# Fitting an antibody to a charged face of a bL25 domain protein

This site posed a problem of mixed chemistry. A few hydrophobic and aromatic side chains lay among many acidic ones, with basic residues close by, so a binder had to cover the nonpolar patches without stranding a charge. The target was a large ribosomal subunit protein bL25 beta domain-containing protein from Pirellulaceae, and the binder was an antibody Fv.

Target sequence: MIEKELPIKVTFGGSKKPKRYNQHIKRVRVYGHPDEFPEQLELDAAEIFDGGVLTIDDLPLPEDFEVVDRRDRDPIITVEKQKKEKRGSRDHYDD

Starting heavy and light chains: VH: EVQLVESGGGLVQPGGSLRLSCATSGYDDGSTFMHWMRQAPGKGLEWVAGIVVLSEKISYADSVKGRFTISVDKSKNTLYLQMNSLRAEDTAVYYCARHEVIENGIVISAFGVWGQGTLVTVSS VL: DIQMTQSPSSLSASVGDRVTITCRASQDLRNELNWYQQKPGKAPKLLIYYTSNLQSGVPSRFSGSGSGTDYTLTISSLQPEDFATYYCQQLNPRSSTFGAGTKVEIK

The two are predicted to dock like this:
């Protein structure tokens, strides 16, 4: 096994992004088998689209891989909680 | 060059306690994984405990769980092994070690740096 | 727990001999196997990591091979400084197991 730094790519499960979010951790050091290293760790944040936090525990690591430079509870991304408007009134953001 | 130096060994009665230290000297960075091993007189090597320094994840051999505590003081670059409820079978030379770092700063799954050891004798 | 069976437990050999030491694991190690040399009164020294990679400063007469559960350390031409005890080791992030050791003695 070797240790290697990998970027974290966050997605939200569609084309829209939350209005306010902060990615606190963009790269992690990971220990694992050389043959199984991905180019990046892809973290699906769709479940927190309307507010919440994902931590190191939520990373989709290959079997027997371990994050070595962070604690399991360290936050990766925070999405600020937002109130939803009633049906028929929506904020839309164009790209 | 990095060096590891164990200390704190000695003679202790069964049921007693002892704290071992492993100080890093020389180049003081790059130690992600730290481990304790032991070797009873005339016997083979036995892994005792390990810690991932930055994530603070800890593992123990079954033979020492509940009696030994591994810890690290990052500000002093010092690894500790607190040994409680000592038994005659804990008599050994205790070594600390860290994973080897090879070219390009890659950390590998092998013990490349060892201390010289500290003797613990548990005897009435 | 992974069990490691190292053989032989000891051997006697002459300078210039080819020496072969084997290590068997109770399960597939995925080549995560290391070899160490230890001389009396000294800490172990890493020889080979990840089955076959030679540690910096280790003479090329040392080599490692194997896969799955079966691994081998070979000394192609034994030298006087090679009389020592050799250990295989399995190491993963959560635990480690050493073989019982092979003592190589002068004939």
């Amino acid at each position: 096994m070797i240790e290697k730094e990998l970027p974290i790519k966050v997605t939200f499960g569609g084309s829209k992004k939350p209005k306010r979010y902060n990615q606190h951790i963009k790269r992690v050091r990971v220990y694992g088998h050389p043959d199984e290293f991905p180019e990046q760790l892809e973290l699906d944040a769709a479940e927190i689209f309307d507010g919440g936090v994902l931590t190191i525990d939520d990373l989709p690591l290959p079997e027997d891989f371990e994050v070595v430079d962070r604690r399991d509870r360290d936050p990766i991304i925070t999405v600020e909680k937002q109130k939803k408007e009633k049906r028929g009134s929506r904020d839309h953001y164009d790209d | 060059e990095v060096q590891l130096v164990e200390s704190g060994g000695g003679l202790v009665q069964p049921g007693g306690s002892l704290r071992l230290s492993c100080a890093t000297s020389g180049y003081d960075d790059g130690s992600t994984f730290m481990h304790w091993m032991r070797q009873a007189p005339g016997k083979g090597l036995e892994w005792v405990a390990g810690i991932v320094v930055l994530s603070e994840k800890i593992s123990y051999a079954d033979s020492v769980k509940g009696r030994f505590t591994i810890s690290v003081d990052k500000s002093k670059n010092t690894l500790y092994l607190q040994m409680n409820s000592l038994r005659a079978e804990d008599t050994a030379v205790y070594y600390c070690a860290r994973h080897e770092v090879i070219e390009n700063g890659i950390v590998i799954s092998a013990f490349g740096v060892w201390g010289q050891g500290t003797l613990v004798t548990v005897s009435s | 727990d992974i069990q490691m069976t190292q053989s032989p437990s000891s051997l006697s050999a002459s300078v210039g001999d080819r020496v072969t030491i084997t290590c068997r694991a109770s399960q597939d190690l995925r080549n995560e196997l290391n070899w160490y040399q230890q001389k009396p009164g000294k800490a172990p020294k890493l020889l080979i990591y990840y089955t076959s990679n030679l540690q910096s400063g280790v003479p090329s007469r040392f080599s490692g091979s194997g896969s799955g559960t079966d691994y081998t350390l070979t000394i192609s031409s034994l030298q006087p400084e090679d009389f020592a005890t050799y250990y295989c080791q399995q190491l993963n992030p959560r635990s480690s197991t050493f073989g019982a050791g092979t003592k190589v003695e002068i004939k």

All structures and outcomes were computed, with each effect taken from a comparison of predicted interfaces and none from experiment. Numbering runs sequentially along each chain, and residues marked heavy or light belong to the antibody. Every mutant was built on the running best and compared with it. Swaps came in groups, so explanations are inferences and no swap can take sole credit or blame.

## The target's N-terminus and the patch around Y31

The first mutant, heavy E56D, H99Y and S109R, ranked worse than the start. Heavy E56 in CDR-H2 had formed a salt bridge with target R71. In CDR-H3, heavy H99 had rested against target Y31, while heavy S109 hydrogen-bonded to that tyrosine and to the backbone of target M1. The mutant could not be placed reliably, but a shorter acid may have lacked reach, and the larger side chains may have crowded the tyrosine.

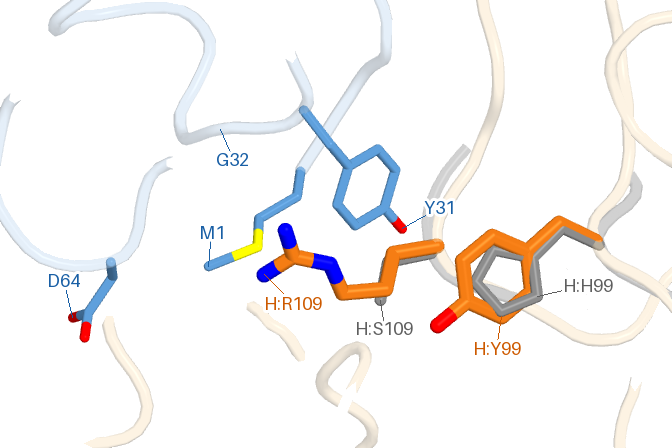
Heavy S109R and H99Y, overlaid on the earlier pose near target M1, Y31, G32 and D64, with old side chains gray, new ones orange and target residues blue. Throughout, dashed lines are the polar contacts of just the one model drawn; a bond that most other predictions lack is treated as absent in the text.

Heavy F33Y and S55Y with light E32V ranked far worse. Heavy F33 in CDR-H1 had lain against target Y31 and V68, and heavy S55 had skirted the loop around V68. Light E32 in CDR-L1 had touched target M1 and H33, hydrogen-bonding to the M1 backbone. No dependable pose emerged, though valine could not have supplied that side-chain bond and the tyrosines may have lacked room.

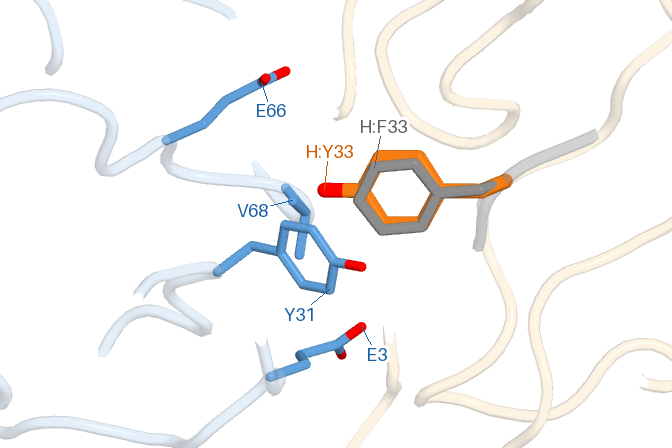
Heavy F33Y, overlaid on the earlier pose, with target E3, Y31, E66 and V68.

## The rim around target H33 and the first strand

Combining heavy I108W with light R30N and Y50L gave a worse ranking. Heavy I108 and light Y50 had only grazed the target near M1, but light R30 had leaned on target H33 and paired with E36. The new arrangement was uncertain; losing a positive charge beside an acidic loop was one plausible cost.

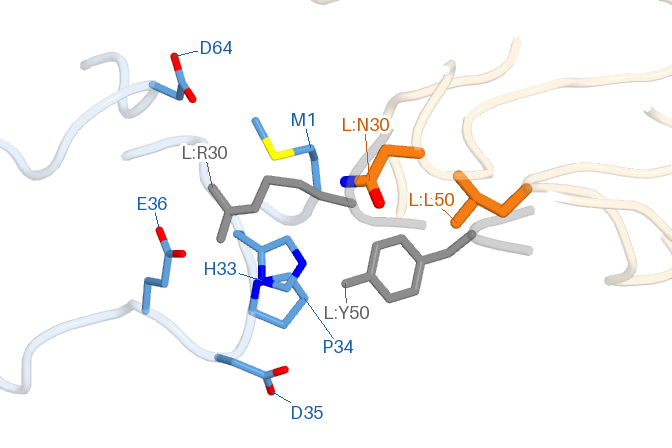
Light R30N and Y50L with target M1, H33, P34, D35, E36 and D64.

A mutant carrying heavy T32F and I106F also ranked worse. Heavy T32 had hydrogen-bonded to target E3, and heavy I106 had met target I2. Phenylalanine offered the glutamate no hydroxyl, although without a trustworthy pose the cause stayed open.

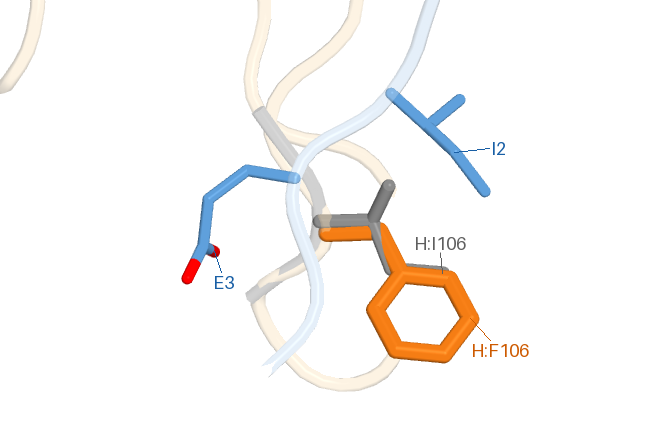
Heavy I106F with target I2 and E3.

Heavy E56Y with light R30H ranked worse than the start, which remained the running best. These swaps replaced the charged partners of target R71 and E36 with largely neutral rings. Lost charge pairing may have mattered, but the prediction settled on no clear binding mode.

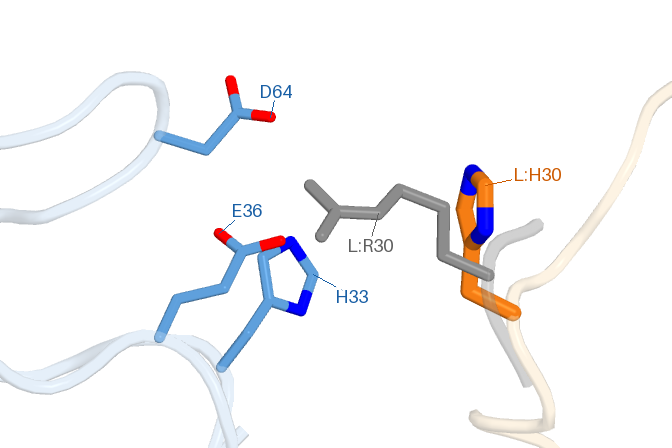
Light R30H with target H33, E36 and D64.

## Target E3 and the loop around V68

Heavy L54G and V107R together ranked better and became the running best. Heavy V107 had lain along target E3, backbone bonded to backbone. Arginine kept this arrangement and added a salt bridge to E3, despite coming near the like charge of target R29. In CDR-H2, glycine gave up the leucine's contact with target D69, and neighboring heavy S55 gained a backbone hydrogen bond to target V68, perhaps because the loop could settle closer. Heavy E56 lost its salt bridge to target R71 but now rested against it.

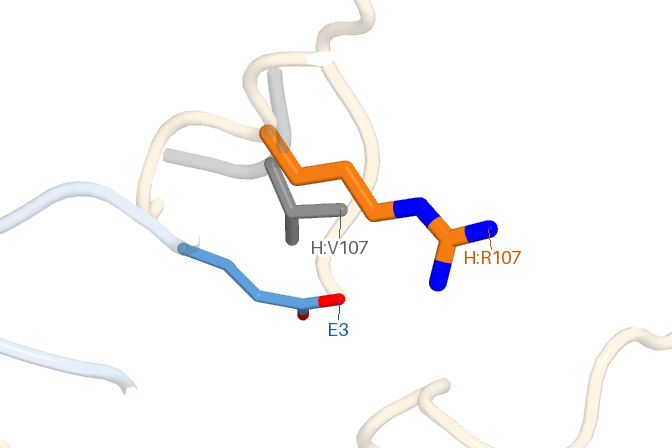
Heavy V107R with target E3.

With heavy G30A and R107K plus light R94W, the ranking was far worse. Heavy G30 had sat at the margin of target V68 and D69, heavy R107 had paired with target E3, and light R94 in CDR-L3 had paired with target E66. No reliable pose was found. Tryptophan removed a charge pair, and lysine may have been a poor stand-in for arginine's broad hydrogen-bonding group.

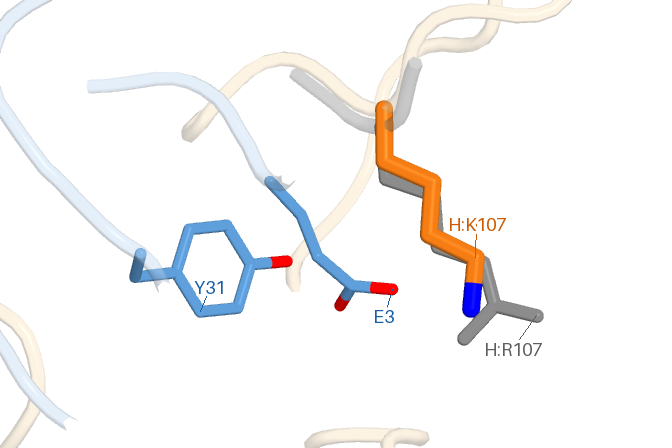
Heavy R107K with target E3 and Y31.

Heavy G54T and G105D likewise ranked far worse. Heavy G54 had brushed target V68 through R71, and the backbone of heavy G105 had hydrogen-bonded to target R29. The pose was unresolved, but both loops may have relied on glycine's small size or backbone freedom.

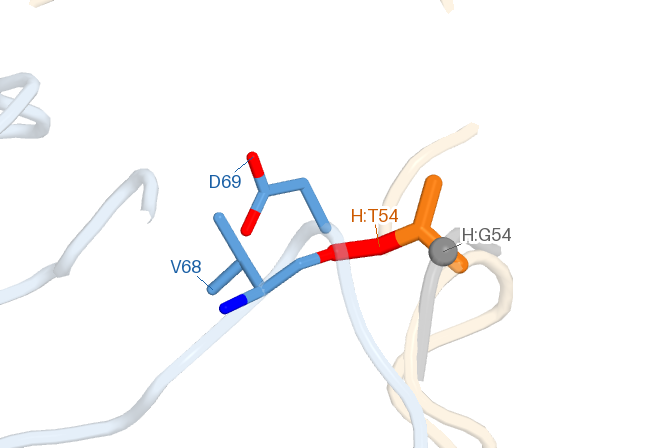
Heavy G54T with target V68 and D69.

## Target E66 and the flanks of the site

The light-chain pair E32H and R94Y ranked worse. Light H32 reproduced the glutamate's contacts with target M1 and H33, hydrogen bonds included. Light Y94 traded the salt bridge to target E66 for a hydrogen bond and close packing. These modest changes did not clearly explain the drop.

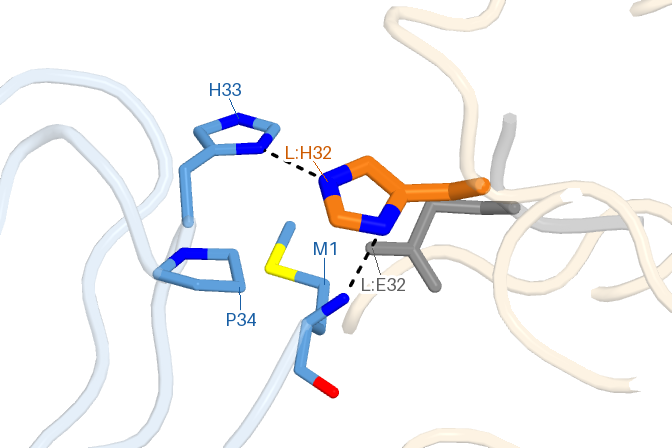
Light E32H with target M1, H33 and P34.

Heavy I106H with light R94H ranked better, and both swaps were carried forward. At heavy 106, contact moved from target I2 to K4. Light H94 lay against target E66 and hydrogen-bonded to it in place of the salt bridge. Meanwhile heavy S109 lost its backbone bond to target M1, and light E32 stopped resting on target H33. Tyrosine had engaged E66 in the same way in a worse mutant, so that contact alone could not account for the gain.

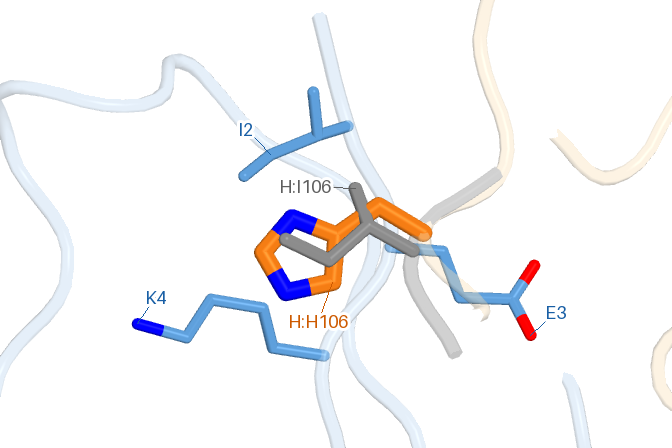
Heavy I106H with target I2, E3 and K4.

## The heavy-chain loops over target V68

Heavy F33N and G54D produced a far worse ranking. Asparagine removed the ring that had covered target Y31 and V68, and aspartate put an acid where glycine had approached target D69. Lost hydrophobic cover and charge repulsion were both plausible, though no firm pose was available to check them.

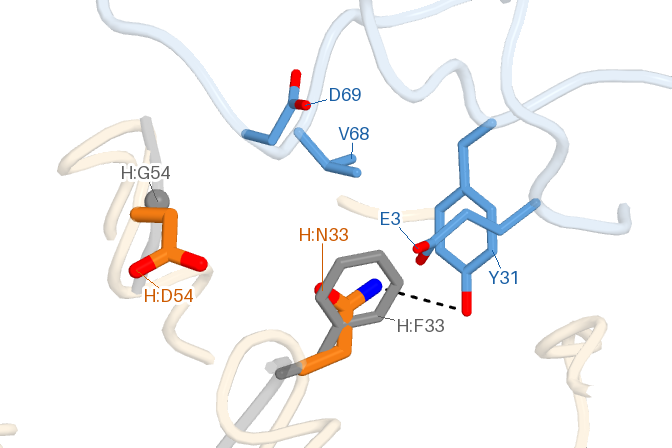
Heavy G54D and F33N with target E3, Y31, V68 and D69.

The mutant with heavy F33Q and light H94L ranked far worse too, and its placement was uncertain. An amide again replaced the ring over target Y31 and V68, while leucine could not keep the histidine's hydrogen bond to target E66. Tyrosine, asparagine and glutamine at heavy 33 had all appeared in much poorer mutants, suggesting a preference for a wholly nonpolar ring.

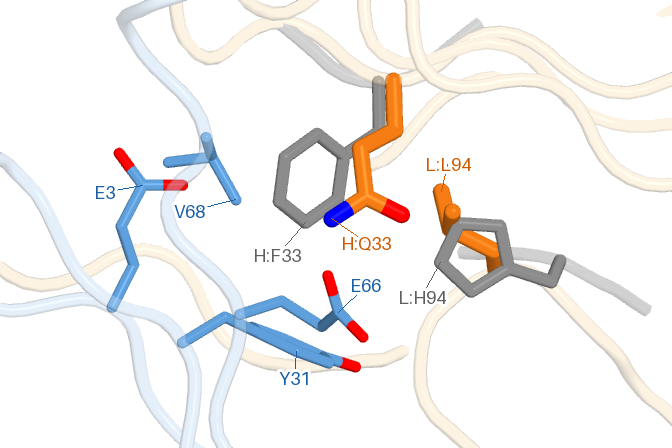
Heavy F33Q and light H94L with target E3, Y31, E66 and V68.

For heavy S31L and V52P, the result was a far worse rank. Heavy S31 had hydrogen-bonded to target E3 and R29, and heavy V52 had nestled against target V68. Leucine brought bulk to a polar spot and proline may have distorted CDR-H2, but the modelled complex was too uncertain to say.

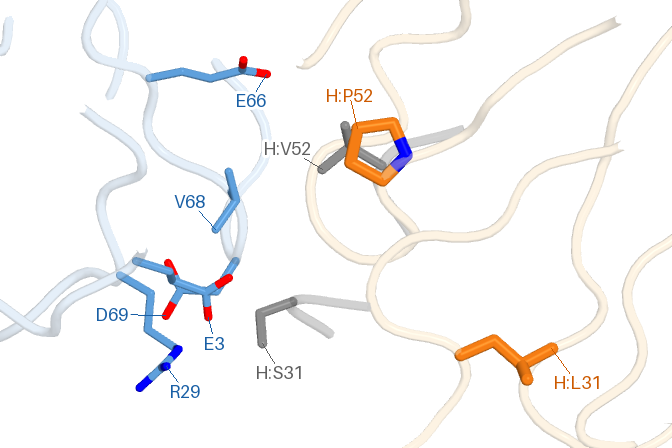
Heavy S31L and V52P, overlaid on the earlier pose, with target E3, R29, E66, V68 and D69.

Heavy S55Y with I108T ranked far worse, again without a credible pose. Heavy S55 had been sitting against target V68 with their backbones bonded, whereas heavy I108 had made only glancing contact with target M1 and I2. Both mutants containing heavy Y55 fared much worse, consistent with limited space beside this target loop.

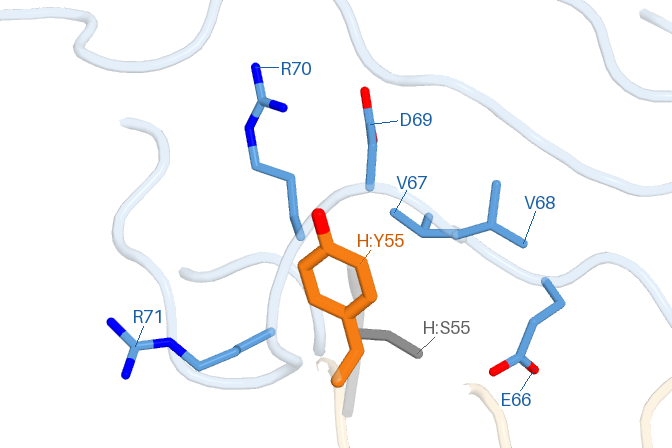
Heavy S55Y with target E66, V67, V68, D69, R70 and R71.

## The acidic side chains and target M1

Heavy G30R and R107K with light H94R ranked worse. Heavy R30 merely skimmed target V68. Heavy K107 still touched target E3 but lost both the salt bridge and the backbone bond. Light R94 restored the salt bridge to target E66, and light E32 and P93 gained contact with target H33 and M1, respectively. The losses at E3 may have outweighed those gains.

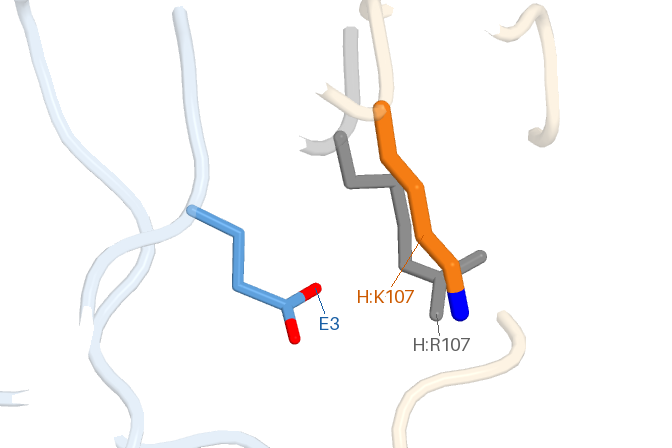
Heavy R107K with target E3.

Heavy S31G and I108D with light E32K ranked better and became the running best. Light K32 gave up the hydrogen bond to target M1 but lay against M1, H33 and D64, forming a salt bridge with D64. Nearby, light R30 gained a salt bridge and a backbone hydrogen bond with target E63. Heavy D108 pressed against target M1 and hydrogen-bonded to its backbone, which the isoleucine side chain could not do. In effect, an acid now met the target's N-terminus from the heavy chain, while the light chain presented more positive charge to the acidic loop. This apparently offset the loss of hydrogen bonds from heavy S31 to target E3 and R29, from the heavy R107 backbone to E3, and from heavy S109 to target Y31.

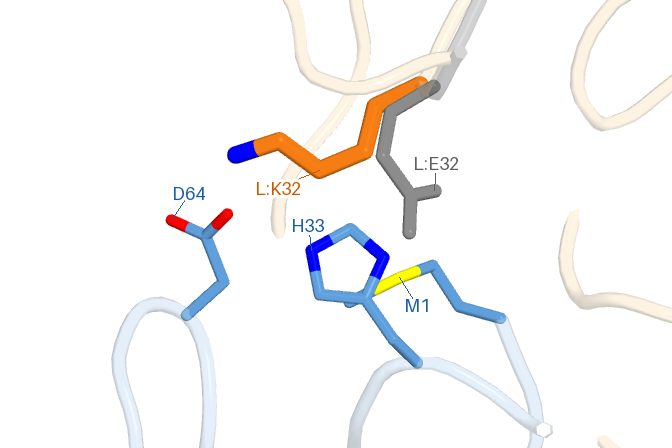
Light E32K with target M1, H33 and D64, the preceding binder overlaid on the mutant's pose.

## What this target wants from a binder

The best design overall carried heavy S31G, L54G, I106H, V107R and I108D, with light E32K and R94H. It ranked far better than the start, and its interface was predicted with moderate confidence.

Final heavy and light chains: VH: EVQLVESGGGLVQPGGSLRLSCATSGYDDGGTFMHWMRQAPGKGLEWVAGIVVGSEKISYADSVKGRFTISVDKSKNTLYLQMNSLRAEDTAVYYCARHEVIENGHRDSAFGVWGQGTLVTVSS VL: DIQMTQSPSSLSASVGDRVTITCRASQDLRNKLNWYQQKPGKAPKLLIYYTSNLQSGVPSRFSGSGSGTDYTLTISSLQPEDFATYYCQQLNPHSSTFGAGTKVEIK

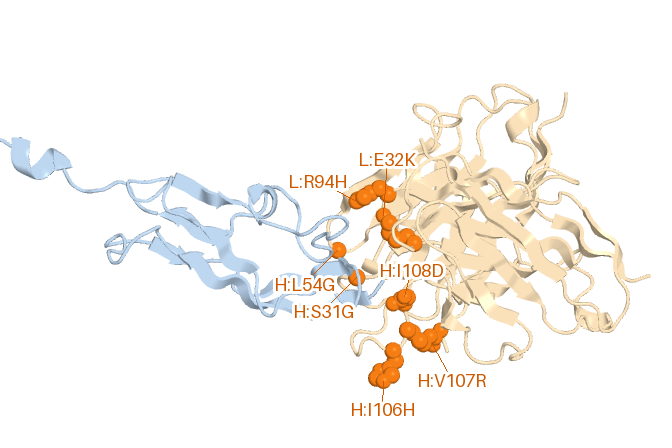
The whole final complex, with the target pale blue, the binder pale orange and side chains that differ from the start as orange spheres.

The predictions favored a nonpolar center, with heavy F33 over target Y31 and V68, heavy V52 beside V68, and heavy H99, heavy V101 and light P93 around Y31. They favored small residues at heavy 54 and 55, where the backbone of S55 bonded to target V68, and polar anchors at heavy D108 and S109 for target M1.

Around the rim, they favored positive side chains at light 30 and 32 facing target E36, E63 and D64, and at heavy 57 facing target D72. Light Y50 covered target H33 and P34, and a neutral hydrogen bond from light H94 appeared sufficient for target E66. Heavy H106 and R107 arrived in improved mutants but were not among the final pose's main contacts, so their roles were less certain.

The changes to avoid, each seen only alongside other swaps, were polar replacements for heavy F33, bulk at heavy 54 or 55, proline at heavy 52, lysine at heavy 107, loss of the charge at light 30, and large hydrophobic side chains at light 94.